A phenylalanine on a strand near the start of the chain marks the binding site on this bacterial toxin. Beside it lie helices that present aliphatic and polar side chains, with a cluster of acidic ones along one edge. The binder is a 118-residue nanobody, and the target sequence may represent only one domain of the toxin. All structures and binding effects here come from computation, not experiment.

Target: MPIYKFTAKAQQDLTRIIHYTVEMWGQVQATTYIDGLESRAESLAQTPKIAKPCPDIYTGLRCFPYENHLLYFMEAPHGITIVRVLHEGMNPALHLEDAQNYKSKG

Starting nanobody: QVQLVESGGGLVQAGGSLRLSCAASGSTSIIKSTGWYRQAPGKQRDFLAVISREGSTDYADSVKGRFTISRDNAKNTAYLQMNSLKVEDTAVYYCAASLLRIIGWAYWGQGTQVTVSS

Folding the sequences together gives this model.
Amino acid sequence: MPIYKFTAKAQQDLTRIIHYTVEMWGQVQATTYIDGLESRAESLAQTPKIAKPCPDIYTGLRCFPYENHLLYFMEAPHGITIVRVLHEGMNPALHLEDAQNYKSKG
Amino acid sequence: QVQLVESGGGLVQAGGSLRLSCAASGSTSIIKSTGWYRQAPGKQRDFLAVISREGSTDYADSVKGRFTISRDNAKNTAYLQMNSLKVEDTAVYYCAASLLRIIGWAYWGQGTQVTVSS
Repeated sequence: MPIYKFTAKAQQDLTRIIHYTVEMWGQVQATTYIDGLESRAESLAQTPKIAKPCPDIYTGLRCFPYENHLLYFMEAPHGITIVRVLHEGMNPALHLEDAQNYKSKG
Repeated sequence: QVQLVESGGGLVQAGGSLRLSCAASGSTSIIKSTGWYRQAPGKQRDFLAVISREGSTDYADSVKGRFTISRDNAKNTAYLQMNSLKVEDTAVYYCAASLLRIIGWAYWGQGTQVTVSS
């Protein structure tokens, strides 16, 4: 069964999103938001090709929206690996530098 | 923010038992799972046990049958019951909390010392 994983950088993104959502909207909203995000990641692991390719950033990258964020991920033998979770208003090229290093540390 | 505080450590003779507590405070509703780790001097931190919010558990093979993880949701506290303790169990014991369904530890306690004498 295909599974989803998060890189260390993506986990930091999620932690920041959780903390911000708790601060602005409370624990219930943060739990709901992150549960939905993980459910979206699980669905993408099953059918990754529904996500739009983002080759302008780097080869193999796909993105898919969830609420106010975009999930940036690569296909992998296990399913998918999410490399960043960025707010929809961010410039991905400025924030995906660390994700570009993902392969080189392999 | 979440804070984790371990308690219940101490000195115990081999064959004895201890129960460790991990009290969570702050935004505790965002915690998806709580785990226990230990670190002996000069060694890496080793996984021991994890319990999910729903009560599902998993254990390292080295402690199965001797250690039991549990939680009390009303007290926002997780427990590690350690039975049949051995000198090899001497370590600093840490609890950790994950905000995700998959394991990813965002918070750690300060640790509590467990010393098992022969």

Numbering runs sequentially along each chain rather than by an antibody scheme. The nanobody contacts the toxin through CDR1 (around positions 26 to 33) and CDR3 (around 99 to 107). Each round swaps one or two nanobody residues in the parent, the best design up to that point, and is judged against it.

Round 1 makes the swap R101K in CDR3, where the arginine forms salt bridges with toxin E38 and E42 and hydrogen bonds with E38. Predicted binding is essentially unchanged, and the parent stays. Lysine loses the salt bridges but still lies against E38 and bonds to it through its backbone, which suggests that the salt bridges add little here.

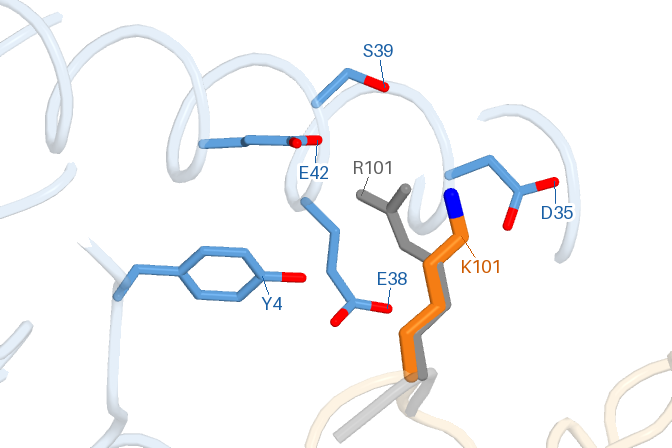
R101K near toxin E38 and E42, with the old side chain in gray, the new one in orange and toxin residues in blue. Only one of the repeated predictions is pictured each time, with dashes for its possible hydrogen bonds; a bond that most other predictions lack is treated as absent in the text.

Round 2 combines K32R and I102D. K32 pairs with toxin D35, and I102 rests on the toxin's strand residues Y4 and F6. The variant is predicted to bind far worse, and it cannot be placed reliably. Arginine preserves the charge, so the likelier culprit is aspartate, which would face aromatic rings close to acidic E38, but the two swaps are not separated.

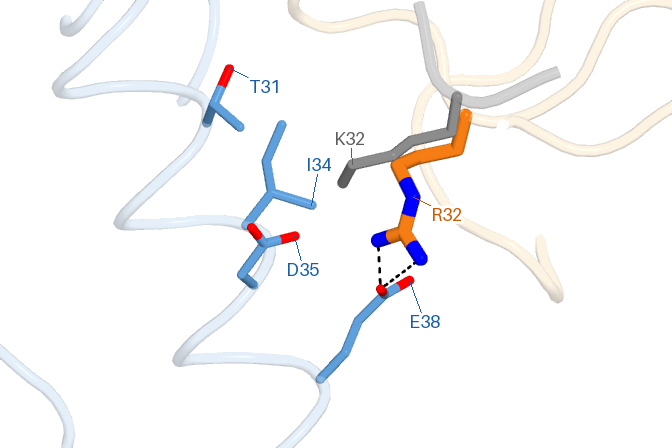
K32R with toxin T31, I34, D35 and E38.

In round 3, S27T accompanies L100P. The serine touches toxin Q27, while the leucine sits among toxin F6, L14 and E38. Computed binding goes down sharply, leaving the binding mode uncertain. Proline may remove nonpolar contact and constrain CDR3, although threonine could also contribute.

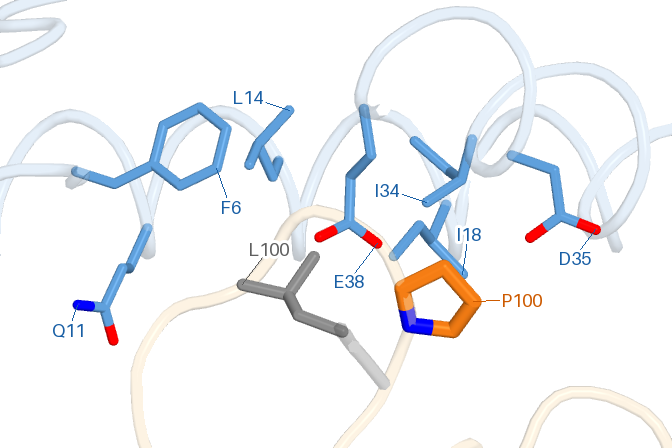
L100P, overlaid on the parent's pose, with toxin F6, L14 and E38.

Round 4 changes neighbors in CDR1 with G26M and S27Q. The glycine only grazes toxin Q27, and the serine lies against it. Predicted binding is weaker. No dependable pose emerges to explain this, though two longer side chains might crowd the loop or alter its turn.

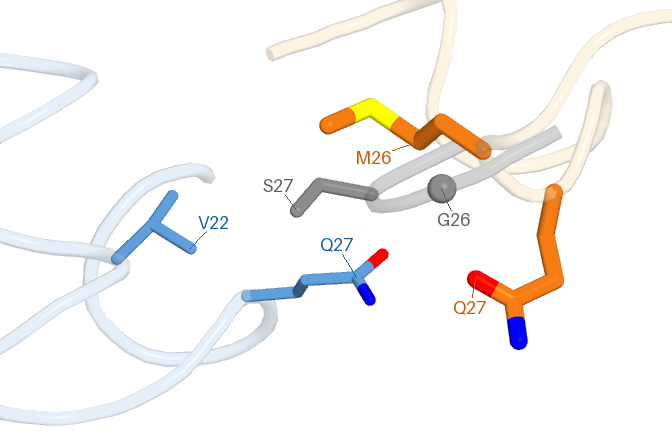
G26M and S27Q, overlaid on the parent's pose, with toxin V22 and Q27.

Round 5 tests I30R alone, replacing a CDR1 isoleucine that contacts toxin I18 and Q27. Predicted affinity falls steeply, and the complex has no well-defined arrangement. A long, charged side chain is probably a poor partner for the nonpolar surface of I18.

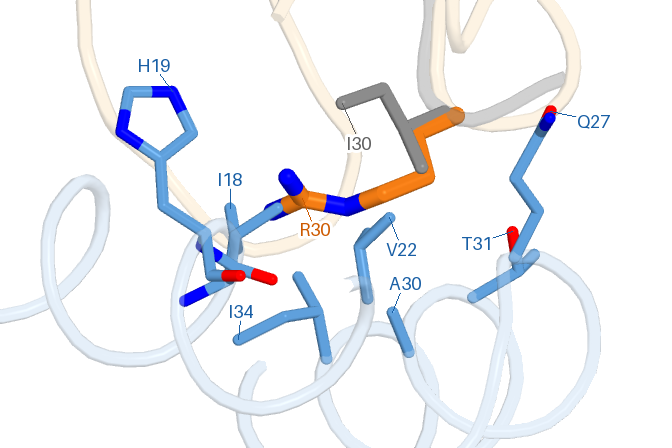
I30R, overlaid on the parent's pose, with toxin I18, V22 and Q27.

Round 6 introduces L100K at the leucine nestled between toxin F6, L14 and E38. Predicted binding is greatly reduced, with no trustworthy pose. Although E38 offers an opposite charge, the cost of burying an amine beside F6 and L14 likely outweighs that attraction.

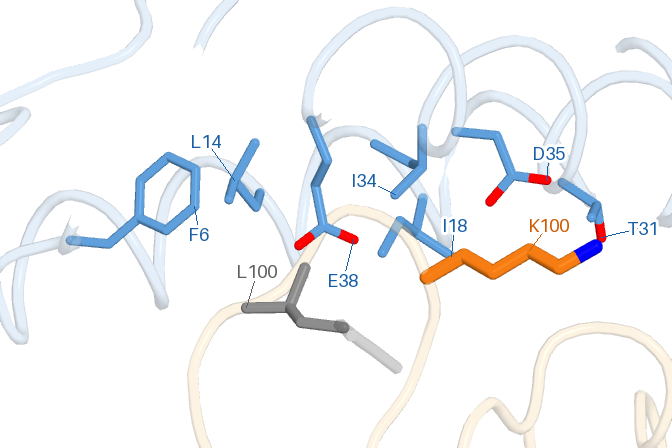
L100K, overlaid on the parent's pose, with toxin F6, L14, I34 and E38.

Round 7 pairs L100K with S27H, altering both the leucine against toxin F6 and L14 and the serine against toxin Q27. This design is also predicted to bind much worse, and its placement is unresolved. L100K suffices for such a loss, so the round shows only that histidine does not rescue it.

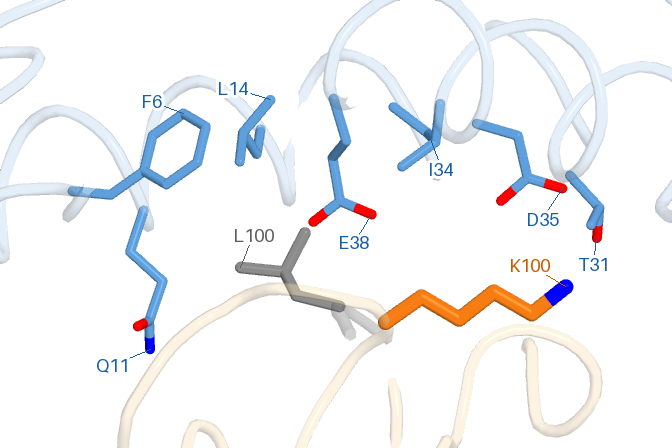
L100K with toxin F6, Q11, L14 and E38.

Round 8 makes the swap S29L in CDR1. The serine hydrogen bonds to toxin Q27 through its side chain, and to Q27 and T31 through its backbone. Predicted binding is stronger, and S29L enters the parent. Leucine keeps the backbone bond to Q27 and lies against that residue, while the other bonds disappear. It may cover the glutamine's methylene groups better, and exposed hydrogen bonds are often worth little because water can replace them.

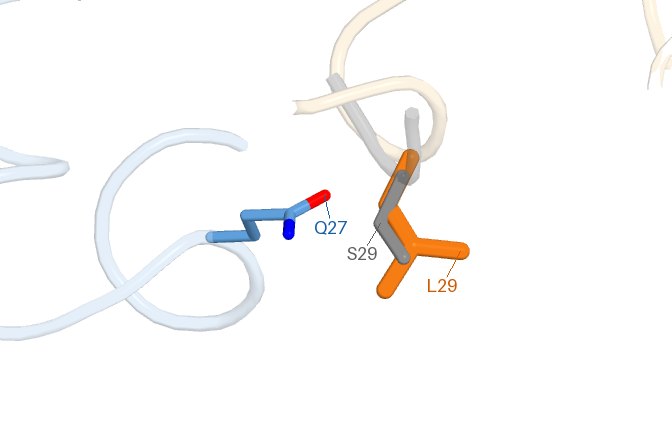
S29L beside toxin Q27.

Round 9 joins K32S, at the lysine paired with toxin D35, to L99N, at a CDR3 leucine touching toxin I18. Computed binding drops a long way, and no pose can be assigned with confidence. Serine cannot form the salt bridge and asparagine brings a polar amide to a nonpolar surface, so either could be responsible.

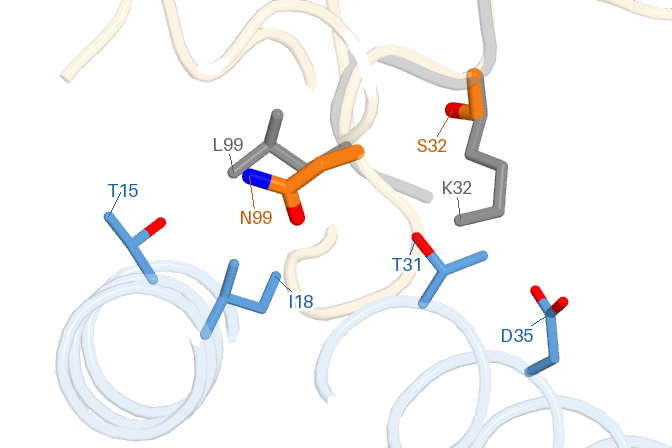
L99N and K32S, overlaid on the parent's pose, with toxin I18 and D35.

Round 10 tries T28V with L99F. The threonine skims toxin Q27, and the leucine contacts toxin I18. Predicted affinity rises, and both swaps are carried forward. The nanobody's V28 makes a backbone hydrogen bond to Q27, while F99 spreads across toxin L14, T15, I18 and I34. The ring plausibly fills this largely nonpolar patch better than leucine, but neither swap is tested alone.

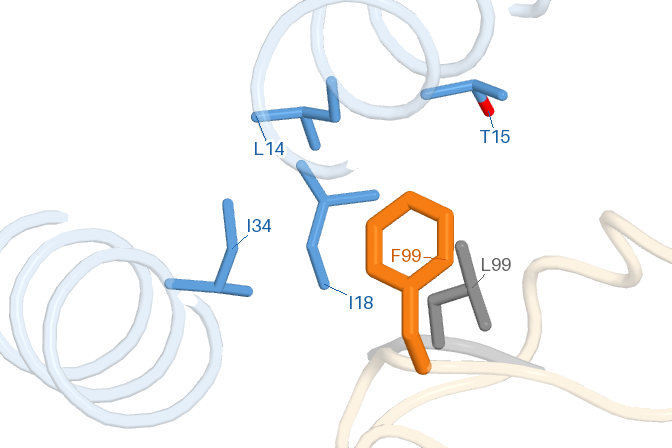
L99F with toxin L14, T15, I18 and I34.

In round 11, L100S and I102S replace the side chains that meet toxin F6, along with L14 and E38 for the leucine and Y4 for the isoleucine. Predicted binding is much weaker. Both serines hydrogen bond to E38, and S102 also bonds to Y4. Nanobody I103 and G104 pick up contacts around toxin F6 and Q11, while nanobody R101 loses contacts with E38. The new polar bonds apparently cannot repay the lost hydrophobic burial.

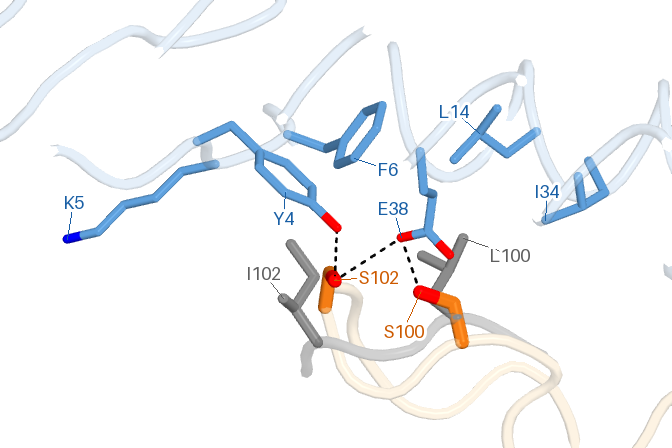
L100S and I102S with toxin Y4, F6, L14 and E38.

Round 12 combines S27L, at the serine beside toxin Q27, with F99H, at the ring covering toxin L14, T15, I18 and I34. Predicted affinity falls substantially. L27 reaches toxin V22, and H99 hydrogen bonds to T15 and still touches I18, but it no longer meets L14 or I34. The smaller, more polar ring is a reasonable suspect, though S27L may share the blame.

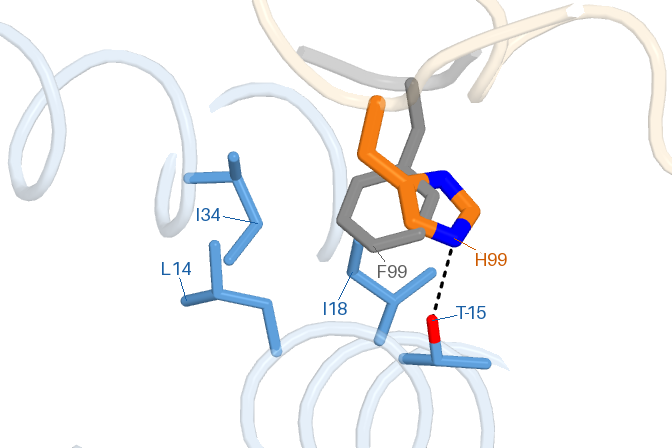
F99H with toxin L14, T15, I18 and I34.

Round 13 makes I103L and A106L in CDR3. The isoleucine has no persistent toxin contact, and the alanine just brushes toxin T15. The variant is predicted to bind worse. L103 likewise finds no steady partner, while L106 meets toxin Q11. These contacts do not explain the loss.

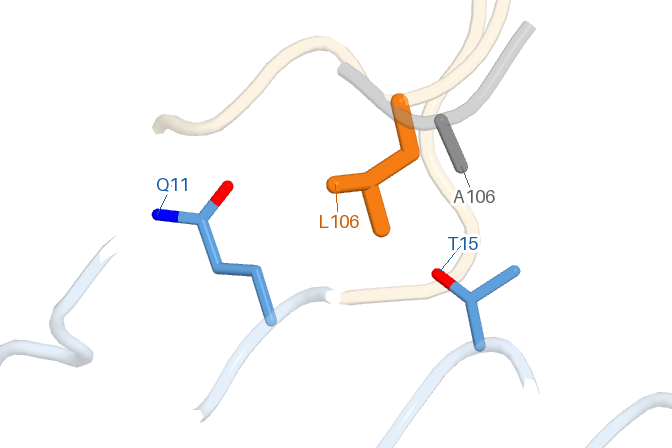
A106L with toxin Q11 and T15.

Round 14 brings together I30P, at the isoleucine on toxin I18, and L100F, at the leucine among toxin F6, L14 and E38. Computed binding goes down heavily, and the nanobody's position becomes uncertain. Proline could distort CDR1, or phenylalanine could fit poorly in the leucine's space.

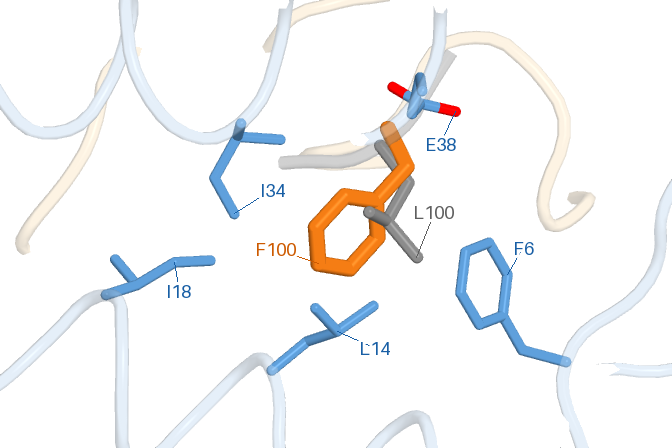
L100F with toxin F6, L14, I34 and E38.

Round 15 tests S33Y and G104L. The CDR1 serine has no lasting toxin contact, and the CDR3 glycine approaches toxin Q11 only marginally. Predicted binding is improved, and the parent takes both swaps. Y33 makes no steady contact either, whereas L104 settles against toxin F6 and Q11; nanobody R101 loses its bond to the E38 backbone. Added nonpolar cover over F6 is the most visible explanation, but an indirect effect of Y33 cannot be excluded.

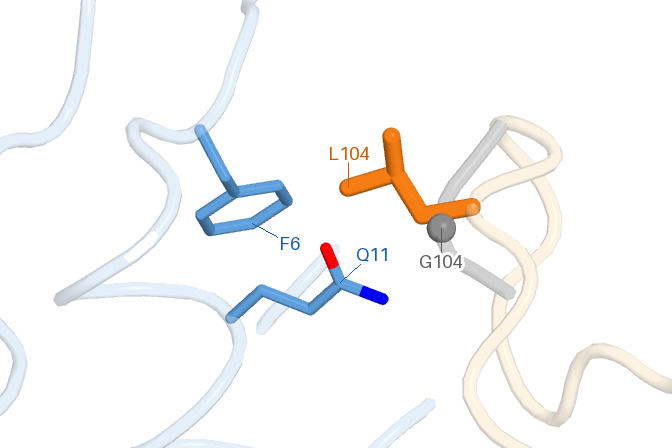
G104L with toxin F6 and Q11.

Round 16 applies L100M and I102W. The leucine contacts toxin F6, L14 and E38, and the isoleucine lies on Y4 and F6, with its backbone now bonded to E38. Predicted binding is sharply reduced. M100 leaves L14 and reaches toxin Y4 and L37, while W102 leaves F6 and reaches toxin I3. Nanobody R101 gains a bond to Y4 but loses contacts with toxin D35, E38 and S39. The loop seems to shift toward the strand, suggesting that hydrophobicity without the matching shape is insufficient.

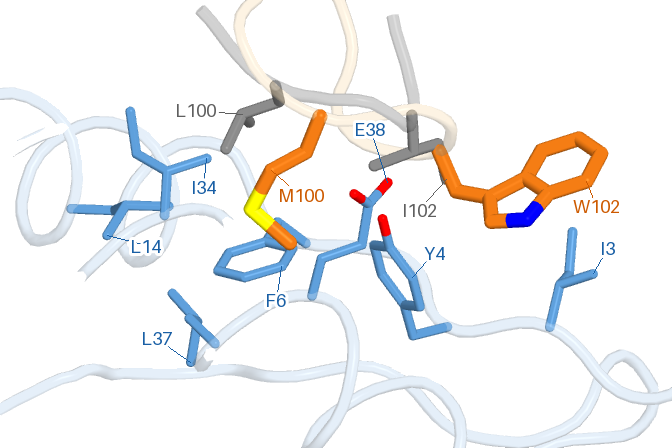
L100M and I102W with toxin I3, Y4, F6, L14, L37 and E38.

In round 17, I30Y and I102N replace the isoleucines on toxin I18 and on toxin Y4 and F6, respectively. The design is predicted to bind far worse. Y30 keeps I18 and adds toxin V22, while N102 bonds to the Y4 backbone but gives up F6. Nanobody R101 loses its bonds to toxin D35 and S39. Lost contact with F6 would fit the other variants at position 102, although the tyrosine's bulk may also matter.

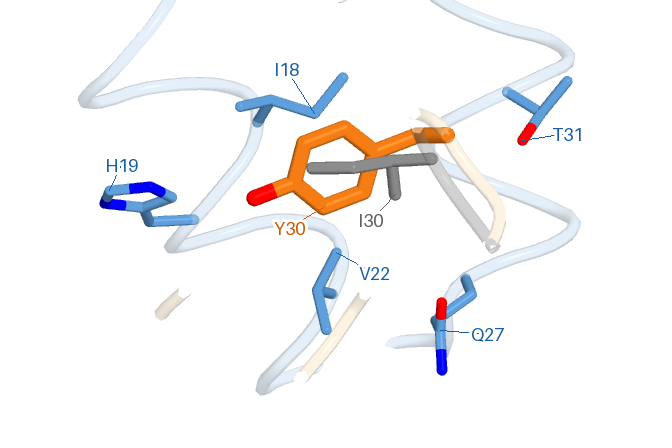
I30Y with toxin I18, V22 and Q27.

Round 18 pairs L29Y, at the leucine on toxin Q27, with L100F, at the leucine on toxin F6, L14 and E38. Predicted affinity falls markedly. Y29 retains the Q27 contacts and adds the toxin's V28. F100 keeps L14 and E38 and gains toxin Q11 and I34, but loses F6. The rigid ring may be unable to sit as leucine does, though its effect is not isolated.

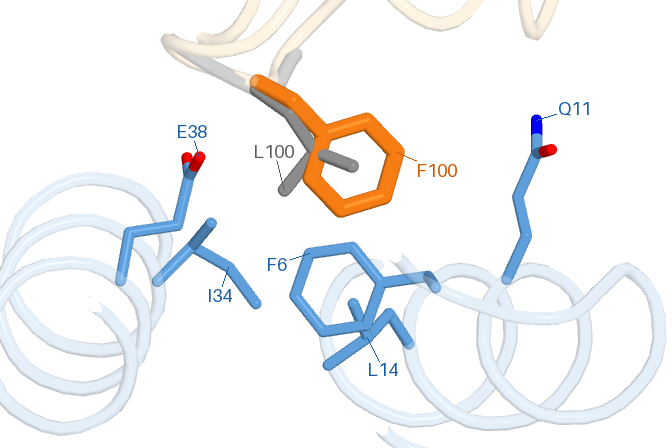
L100F with toxin F6, Q11, L14, I34 and E38.

Round 19 combines L100F with L104Y. Both leucines touch toxin F6, with L100 also meeting L14 and E38, and L104 meeting Q11. Predicted binding is again much weaker. Y104 keeps its partners and adds a hydrogen bond to the F6 backbone, but F100 loses F6. The recurrence of L100F in poor variants with different accompanying swaps points to it as the probable cause.

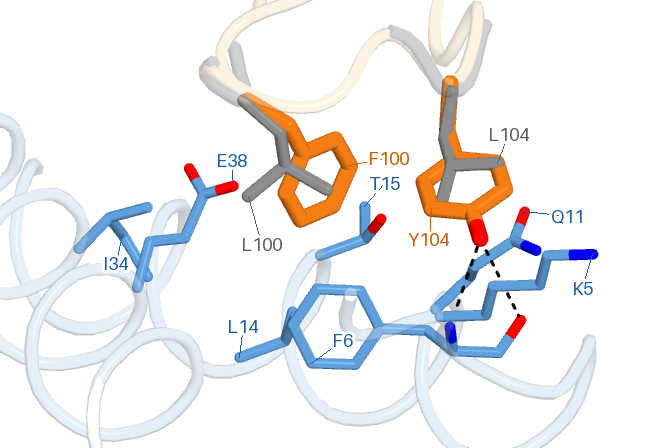
L100F and L104Y with toxin F6, Q11, L14 and E38.

The best design overall comes from round 15 and carries T28V, S29L, S33Y, L99F and G104L. It is predicted to bind far better than the starting nanobody, and its interface is modelled with confidence.

Final nanobody: QVQLVESGGGLVQAGGSLRLSCAASGSVLIIKYTGWYRQAPGKQRDFLAVISREGSTDYADSVKGRFTISRDNAKNTAYLQMNSLKVEDTAVYYCAASFLRIILWAYWGQGTQVTVSS

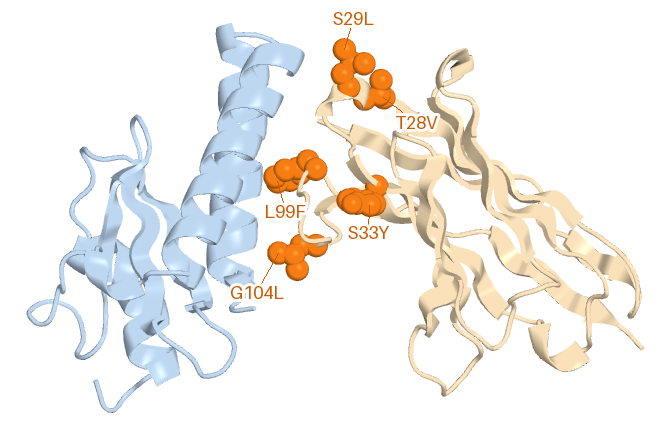
The final complex, with the toxin in pale blue, the nanobody in pale orange and side chains that differ from the start as orange spheres.

The predictions favor a binder that covers the toxin's nonpolar surface, from Y4 and F6 on the strand to L14, I18 and I34 on the helices, with closely fitted hydrophobic side chains. In CDR3, this means phenylalanine at 99 across the helices, and L100, I102 and L104 around toxin F6, although the evidence for 99, 102 and 104 comes from paired swaps. In CDR1, they favor isoleucine at 30 against toxin I18 and leucine at 29 against toxin Q27, with V28 adding a backbone bond. Serine remains at 27, where alternatives appear only in paired swaps.

Polar contacts border this core. Nanobody K32 and R101 face the toxin's acidic edge at D35, E38 and E42, with lysine serving about as well at 101 in the starting design, and nanobody W105 and Y107 bond to toxin Q11 and H19. The predictions argue most directly against positive charge at 30 or 100. Paired swaps also caution against proline at those positions, polar residues at 99, 100 or 102, and bulkier or differently shaped side chains at 100 and 102, even when they bring new contacts.